Sequence changes in a minibinder against 14 kDa phosphohistidine phosphatase

The target was the 14 kDa phosphohistidine phosphatase from Elasmobranchii.

Target sequence: MPALASLCRTARPTLRRLGLGLGPAAFPRQQLQQQRRDMAALAGVADVEIDSDGVFKYILVKLSRRDGPEHKDIVRGTKSAEYHNHIFEKLTSEMEKLELDCKCLGGGKIDHNSKQKKIRVFGLSTGFGKADHSISVEKLKTVYKDYEITWSDETK

Starting binder sequence: QSRRERERQERIADLIERIGELQVLLAFILRQIARDGGASPEHERDALRTIRMIAELKRQLREARA

The two are predicted to dock like this:
Amino acid sequence: MPALASLCRTARPTLRRLGLGLGPAAFPRQQLQQQRRDMAALAGVADVEIDSDGVFKYILVKLSRRDGPEHKDIVRGTKSAEYHNHIFEKLTSEMEKLELDCKCLGGGKIDHNSKQKKIRVFGLSTGFGKADHSISVEKLKTVYKDYEITWSDETK
Amino acid sequence: QSRRERERQERIADLIERIGELQVLLAFILRQIARDGGASPEHERDALRTIRMIAELKRQLREARA
């Protein structure tokens, strides 16, 4: 009985392939582990990353899980961007590594004065349109808690 | 007179900058379409919208330079 008959019995592979594969009990566990990793990746992305001082382009982006309904809005702005798409393209490349989807909700500009502790959010992106700056301001308030943070529809 | 010319020059510069921004965006969208083999209707709509915006701004630029 030593070697062979047990392999033949495990070869009921039709049932194992129809509802199984090796590790069928692991499918739910593997999906739960993947879900936990995906939730951690989304939570681990900073809500706000902007330059410390100056007037610069910014975008508001919806960041979403690929395998679930979870999402959040994030703010990104930098003086090094000549165009709003440069910010979005860089962000998309970074989020691809985390298996997160990006949708640009619009753009504008940020005037950040750290000496006066003031931030002003305004303008639009020609290509992405105007962000809902009220959303961006609420996000900024969670990071810059002692600042005066305002927004307007003006282009300057 | 010189105010009108300055305003015209500023409008021309603004139009050129906006066209540049849209051209960079269009290039990005076209790269995404190439990557997914044309599978995304949203990318195709975005490309067409961007092309129309560039054409309109180029029309305005021609008028501003006349």

All structures here were modelled, so every effect on binding is a prediction rather than a measurement.

The first candidate carried Phe28→His in the binder's first helix and came out behind in the prediction. Phenylalanine had rested against target Asn85, Phe88 and Glu89, whereas histidine reached only Glu89, forming a hydrogen bond. That bond apparently could not replace the larger, nonpolar ring's coverage of the target helix. The starting design remained the parent sequence.

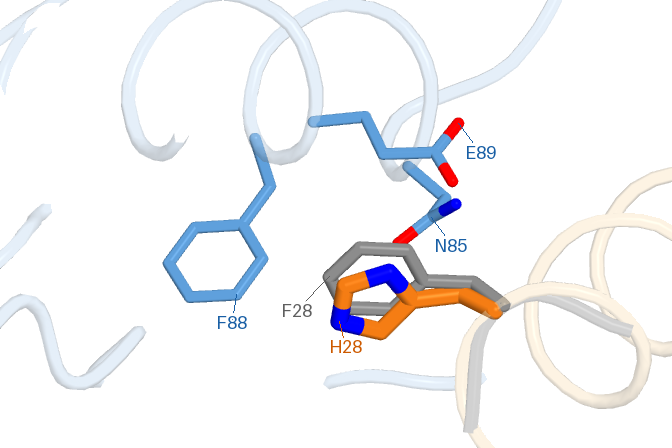
Phe28→His beside target Asn85, Phe88 and Glu89, with the old side chain gray, the new one orange and target residues blue. Here and below, any dashes link polar atoms that lie close in one sampled model; only those that persist from model to model count as bonds in the text.

Glu21→Arg with Leu25→Gln, both in the first helix, underperformed badly in silico and was dropped. Glu21 had hydrogen-bonded to target His84 and Ser125, and Leu25 had lain against target Gly127 and Phe128. The candidate could not be placed reliably. Charge reversal, loss of a nonpolar contact or both may have been responsible.

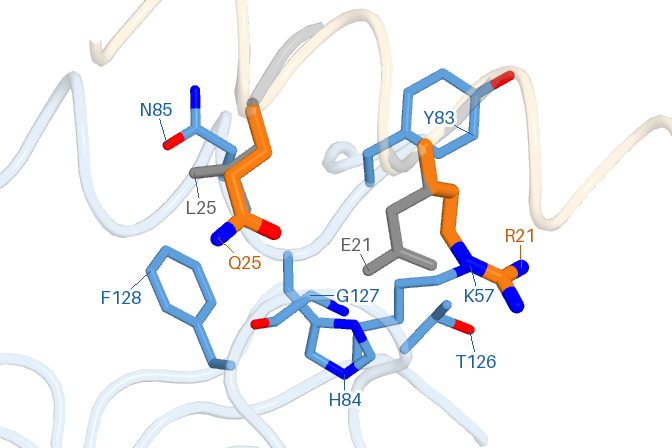
Glu21→Arg and Leu25→Gln overlaid on the parent's pose, near target Tyr83, His84, Gly127 and Phe128.

With Glu21→Thr alone, the modelled interaction became far weaker, and the parent was kept. No dependable binding arrangement emerged. Threonine is short and uncharged, and probably could not reproduce glutamate's hydrogen bonds to both target His84 and Ser125.

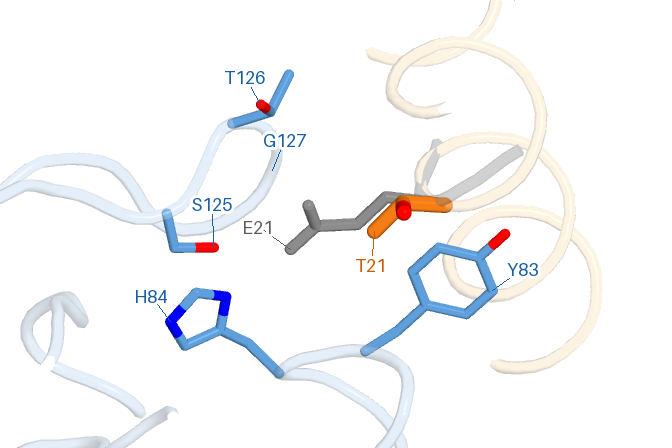
Glu21→Thr superimposed on the parent's pose, with target Tyr83, His84 and Ser125.

Glu21→Arg was then paired with Met53→Ala in the second helix, and the candidate came out far behind in the prediction. Met53 had contacted target Thr126, but the new placement was too uncertain to interpret. Losing Glu21 could have sufficed, so this said little about alanine. Neither change was kept.

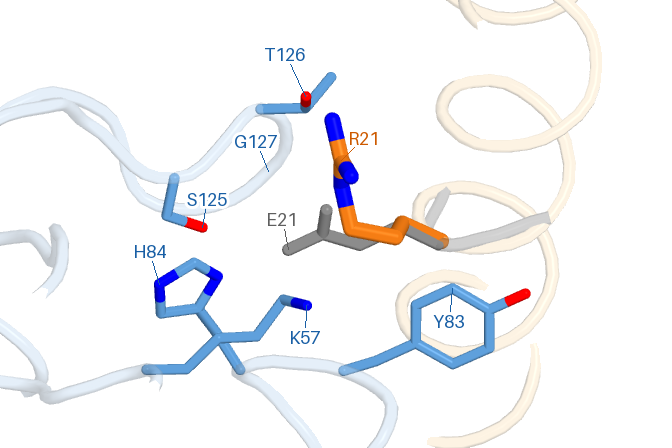
Glu21→Arg laid onto the parent's pose, near target Lys57, His84, Ser125 and Thr126.

Gly20→Tyr, in the first helix, was predicted to be neutral and was not adopted. Glycine had only grazed target Tyr83, while tyrosine settled against it. The added contact brought no evident advantage.

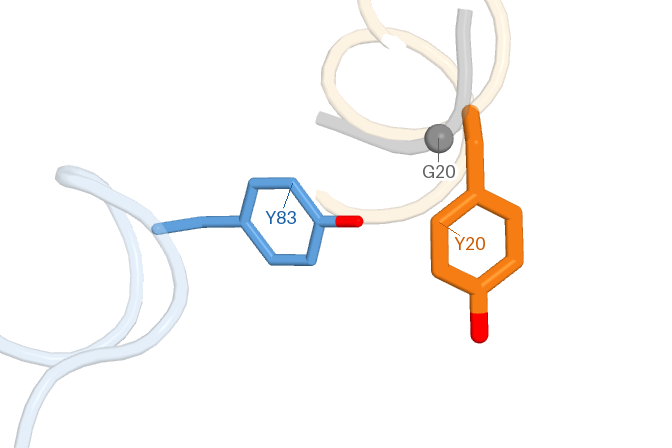
Gly20→Tyr next to target Tyr83.

Glu17→Tyr, about a turn earlier in the same helix, outperformed the parent in silico. Glutamate had scarcely reached target Lys57 and Tyr83. Tyrosine lay against Tyr83 and hydrogen-bonded to Lys57 and the backbone of target Glu82. A ring tipped with a hydroxyl seemed to suit this mixed aromatic and polar patch. This candidate became the parent sequence.

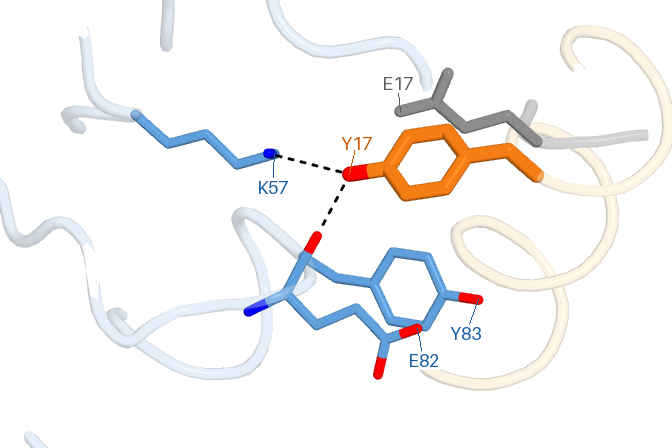
Glu17→Tyr with target Lys57, Glu82 and Tyr83.

The combination of Glu21→Leu, Leu22→Ala, Phe28→Leu and Arg31→Met was predicted to be strongly deleterious and was discarded. It yielded no trustworthy placement. The changes removed Glu21's hydrogen-bonding group and the charge behind Arg31's salt bridge to target Glu89. They also shrank Leu22, which had met target Thr126, and Phe28, which had covered the target helix. Their individual costs could not be separated.

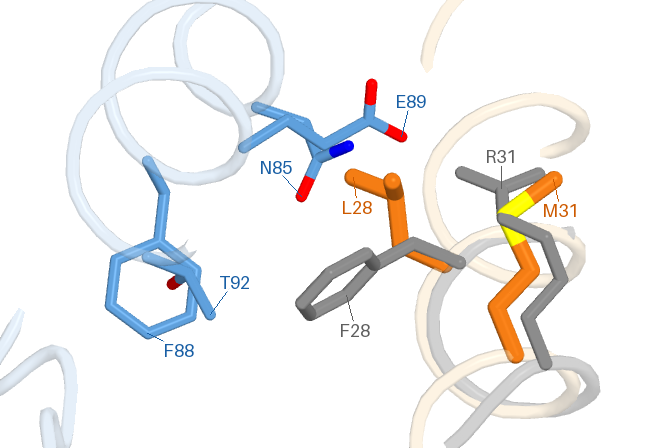
Phe28→Leu and Arg31→Met overlaid on the parent's pose, with target Asn85, Phe88, Glu89 and Thr92.

Arg18→Gln, in the first helix, left the modelled interaction about the same, and the parent stood. Both side chains leaned on target Thr126, suggesting that this contact did not need a positive charge.

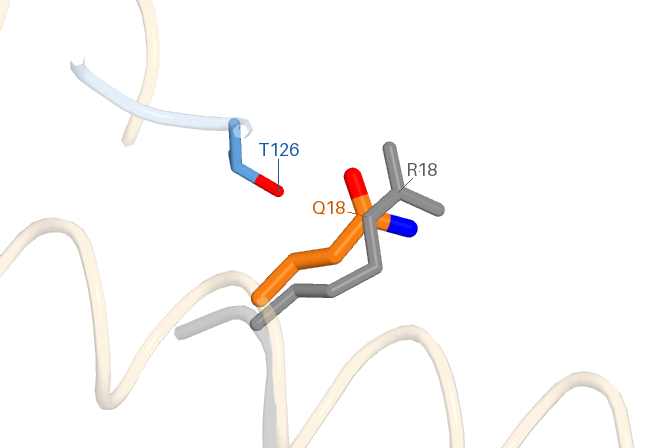
Arg18→Gln beside target Thr126.

Arg18→Gln together with Ile54→Lys, in the second helix, came out ahead in the prediction. Gln18 still met target Thr126, and neither residue at position 54 held a lasting target contact. Elsewhere, binder Tyr17 gained close contact with target Lys57, while Glu21 settled against target His84 and hydrogen-bonded to Ser125. Since Arg18→Gln alone had been neutral, Lys54 presumably helped indirectly, by itself or with Gln18. Both changes were carried forward.

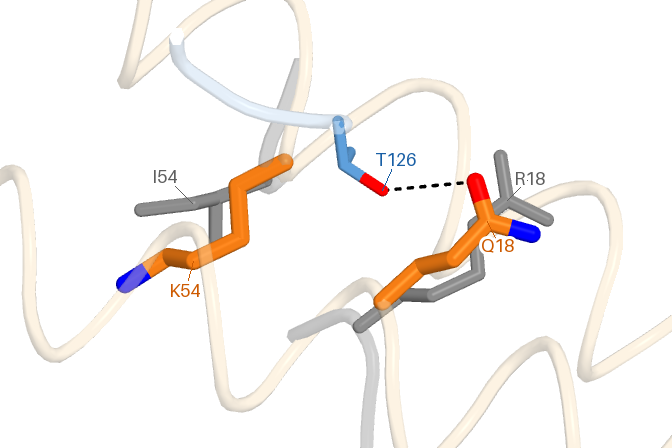
Arg18→Gln and Ile54→Lys, shown with target Thr126.

A candidate bearing Tyr17→Ile, Gln18→Leu, Leu22→Ser and Leu25→Asn underperformed by a wide margin in silico and was set aside. Its position on the target was unresolved. Isoleucine could not supply tyrosine's side-chain hydrogen bonds, and small polar residues replaced the leucines that had covered the target loop from Thr126 to Phe128. Any of the four changes might have contributed.

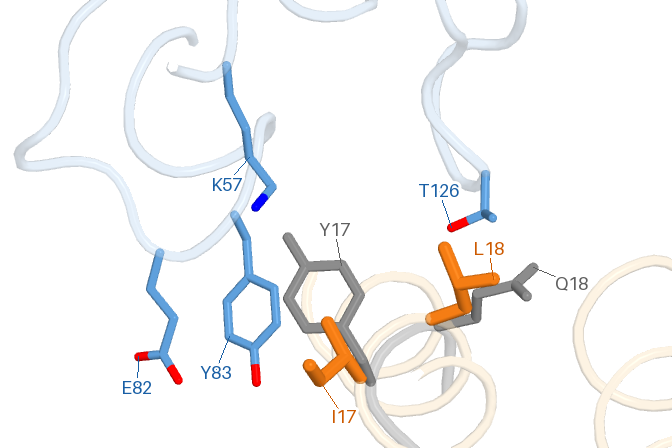
Tyr17→Ile and Gln18→Leu with target Lys57, Glu82, Tyr83 and Thr126.

Gln18→Ser plus Phe28→Arg made the modelled interaction much weaker, so the parent was retained. No convincing complex formed. Serine shortened the side chain facing target Thr126, and arginine put a flexible, charged group where a ring had met target Asn85, Phe88 and Glu89. The earlier histidine result made loss of Phe28 a plausible cause, although serine could not be cleared.

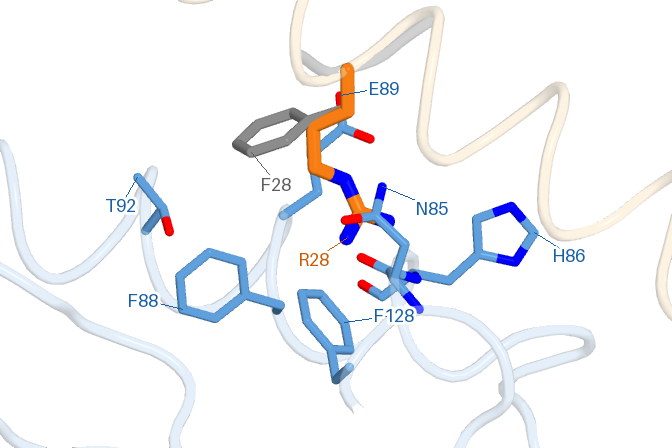
Phe28→Arg superimposed on the parent's pose, near target Asn85, Phe88, Glu89 and Thr92.

Gln32→Arg, late in the first helix, came out level in the prediction and was not kept. Glutamine had made no persistent target contact, and arginine merely brushed target Thr92. Binder Tyr17 and Glu21 also lost their close fit against target Lys57 and His84, respectively, without an evident net cost.

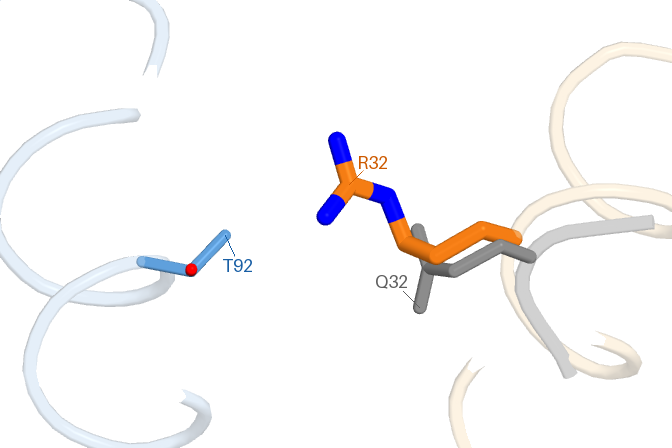
Gln32→Arg near target Thr92.

Ala27→Pro, within the first helix, was predicted to be beneficial and entered the parent sequence. Neither residue engaged the target steadily, but neighbouring contacts shifted. Binder Glu21 came to rest against target Thr126 while losing hydrogen bonds to Ser125 and the Thr126 backbone. Binder Val24 traded its packing against target Asn85 for a backbone hydrogen bond, and Leu25 also reached Asn85. Proline often bends or destabilizes helices, and here it may have adjusted how this one met the target.

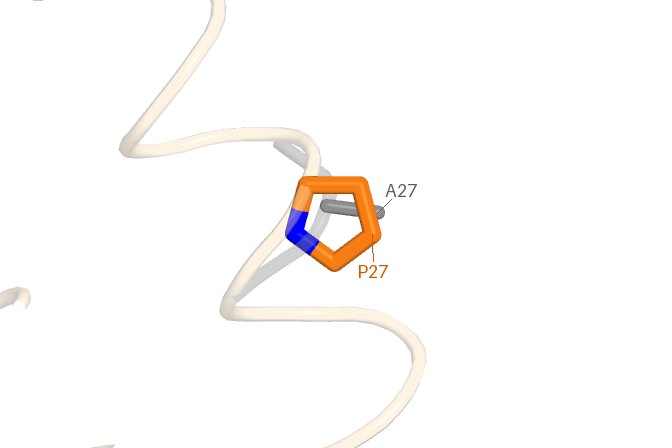
Ala27→Pro, with no target residue close enough to draw.

Met53→Asn, in the second helix, underperformed in silico and was rejected. Methionine had lain against target Thr126, and the shorter, polar asparagine did not maintain that contact. Binder Val24 also lost its bond to target Asn85. Hydrogen bonds gained from Tyr17 to target Lys57 and Glu82, and from Gln18 to Thr126, apparently did not compensate.

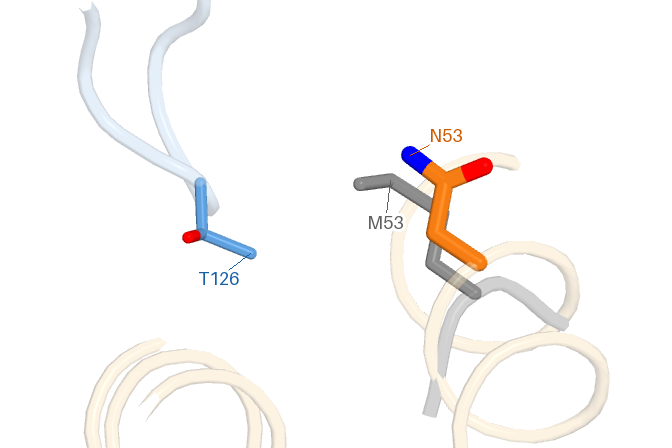
Met53→Asn beside target Thr126.

Arg3→Leu, Ala13→Glu and Gln23→Glu in the first helix, with Thr50→Val in the second, made the modelled interaction stronger. None of these positions had a sustained target contact before or after, so the contacts did not explain the gain, and no single change could be credited. All four passed into the parent sequence.

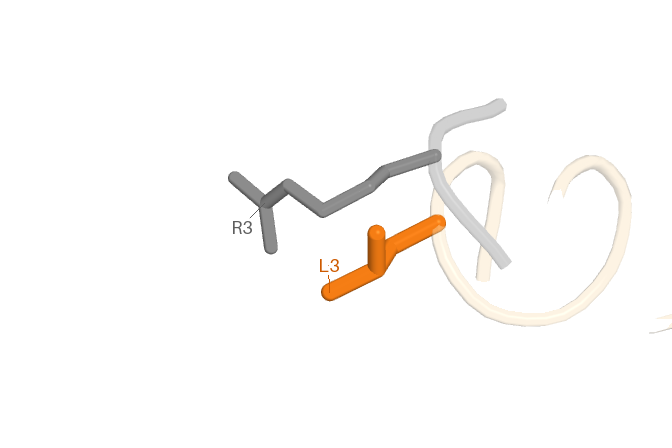
Arg3→Leu, with no target residue near enough to show.

Leu57→Lys, in the binder's second helix, was predicted to be neutral and was left out. Both residues only skimmed target Thr126, which may be why exchanging a nonpolar side chain for a charged one mattered little.

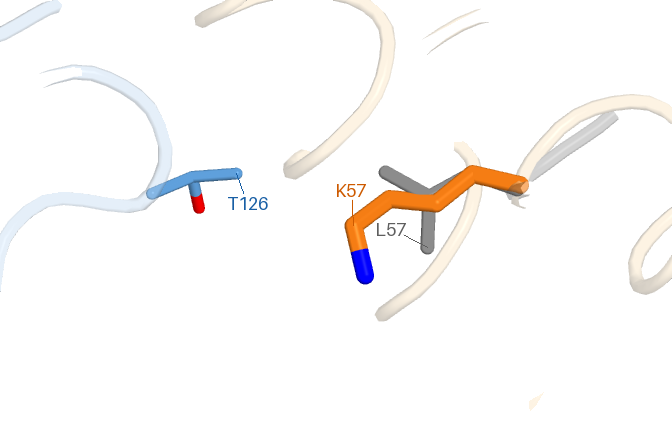
Binder Leu57→Lys near target Thr126.

Glu21→Asp came out behind in the prediction and was not adopted. Aspartate stayed against target Tyr83 and Thr126 but lost glutamate's contact with target His84, including hydrogen bonds to its side chain and backbone. It bonded to the backbone of target Gly127 instead, while binder Tyr17 regained bonds to target Lys57 and Glu82. With the charge preserved, the likely difference was reach, as aspartate is one methylene shorter.

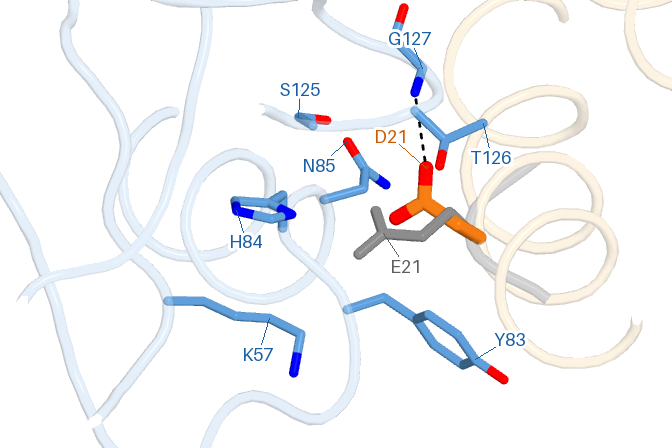
Glu21→Asp among target Tyr83, His84, Thr126 and Gly127.

The best design overall carried Arg3→Leu, Ala13→Glu, Glu17→Tyr, Arg18→Gln, Gln23→Glu, Ala27→Pro, Thr50→Val and Ile54→Lys. It far outperformed the starting design in silico, and its interface was predicted with confidence.

Final binder sequence: QSLRERERQERIEDLIYQIGELEVLLPFILRQIARDGGASPEHERDALRVIRMKAELKRQLREARA

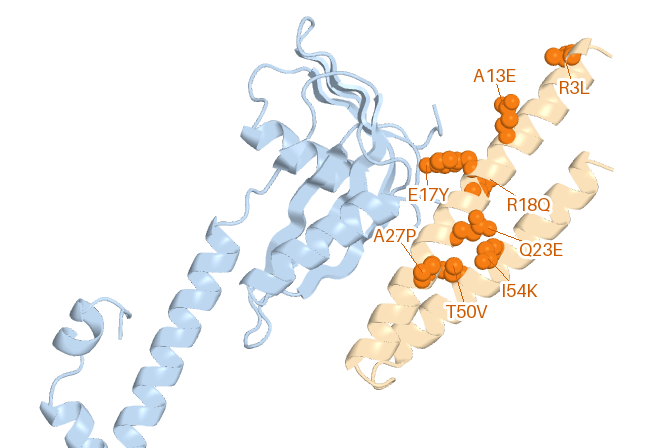
The whole final complex, with the target pale blue, the binder pale orange and side chains that differ from the start as orange spheres.

The predictions favored an interface carried mainly by the binder's first helix, with glutamate at position 21 reaching target His84. Tyrosine at 17 suited target Lys57 and Tyr83, although its hydrogen bonds came and went and were absent from the final model. Phenylalanine at 28 covered the target helix at Asn85, Phe88, Glu89 and Thr92. From the second helix, the long, nonpolar methionine at 53 was preferred to asparagine against target Thr126, while position 18 accepted either arginine or glutamine.

Other contacts in the final model were never tested individually. Binder Leu22, Val24 and Leu25 supplied nonpolar surface against target Tyr83, Asn85 and the loop from Thr126 to Phe128. Binder Arg31 and Glu42 formed salt bridges with target Glu89 and Lys103, respectively, and binder Arg49 hydrogen-bonded to the backbone of target Gly127.

For this target, the predictions favored preserving that central surface while exploring positions outside it, where several gains arose. Simply adding contact at binder position 20 or 32 offered no predicted benefit. The changes to avoid were shortening Glu21 or removing its negative charge, putting polar residues in place of Phe28 or Met53, and stripping several central contacts at once.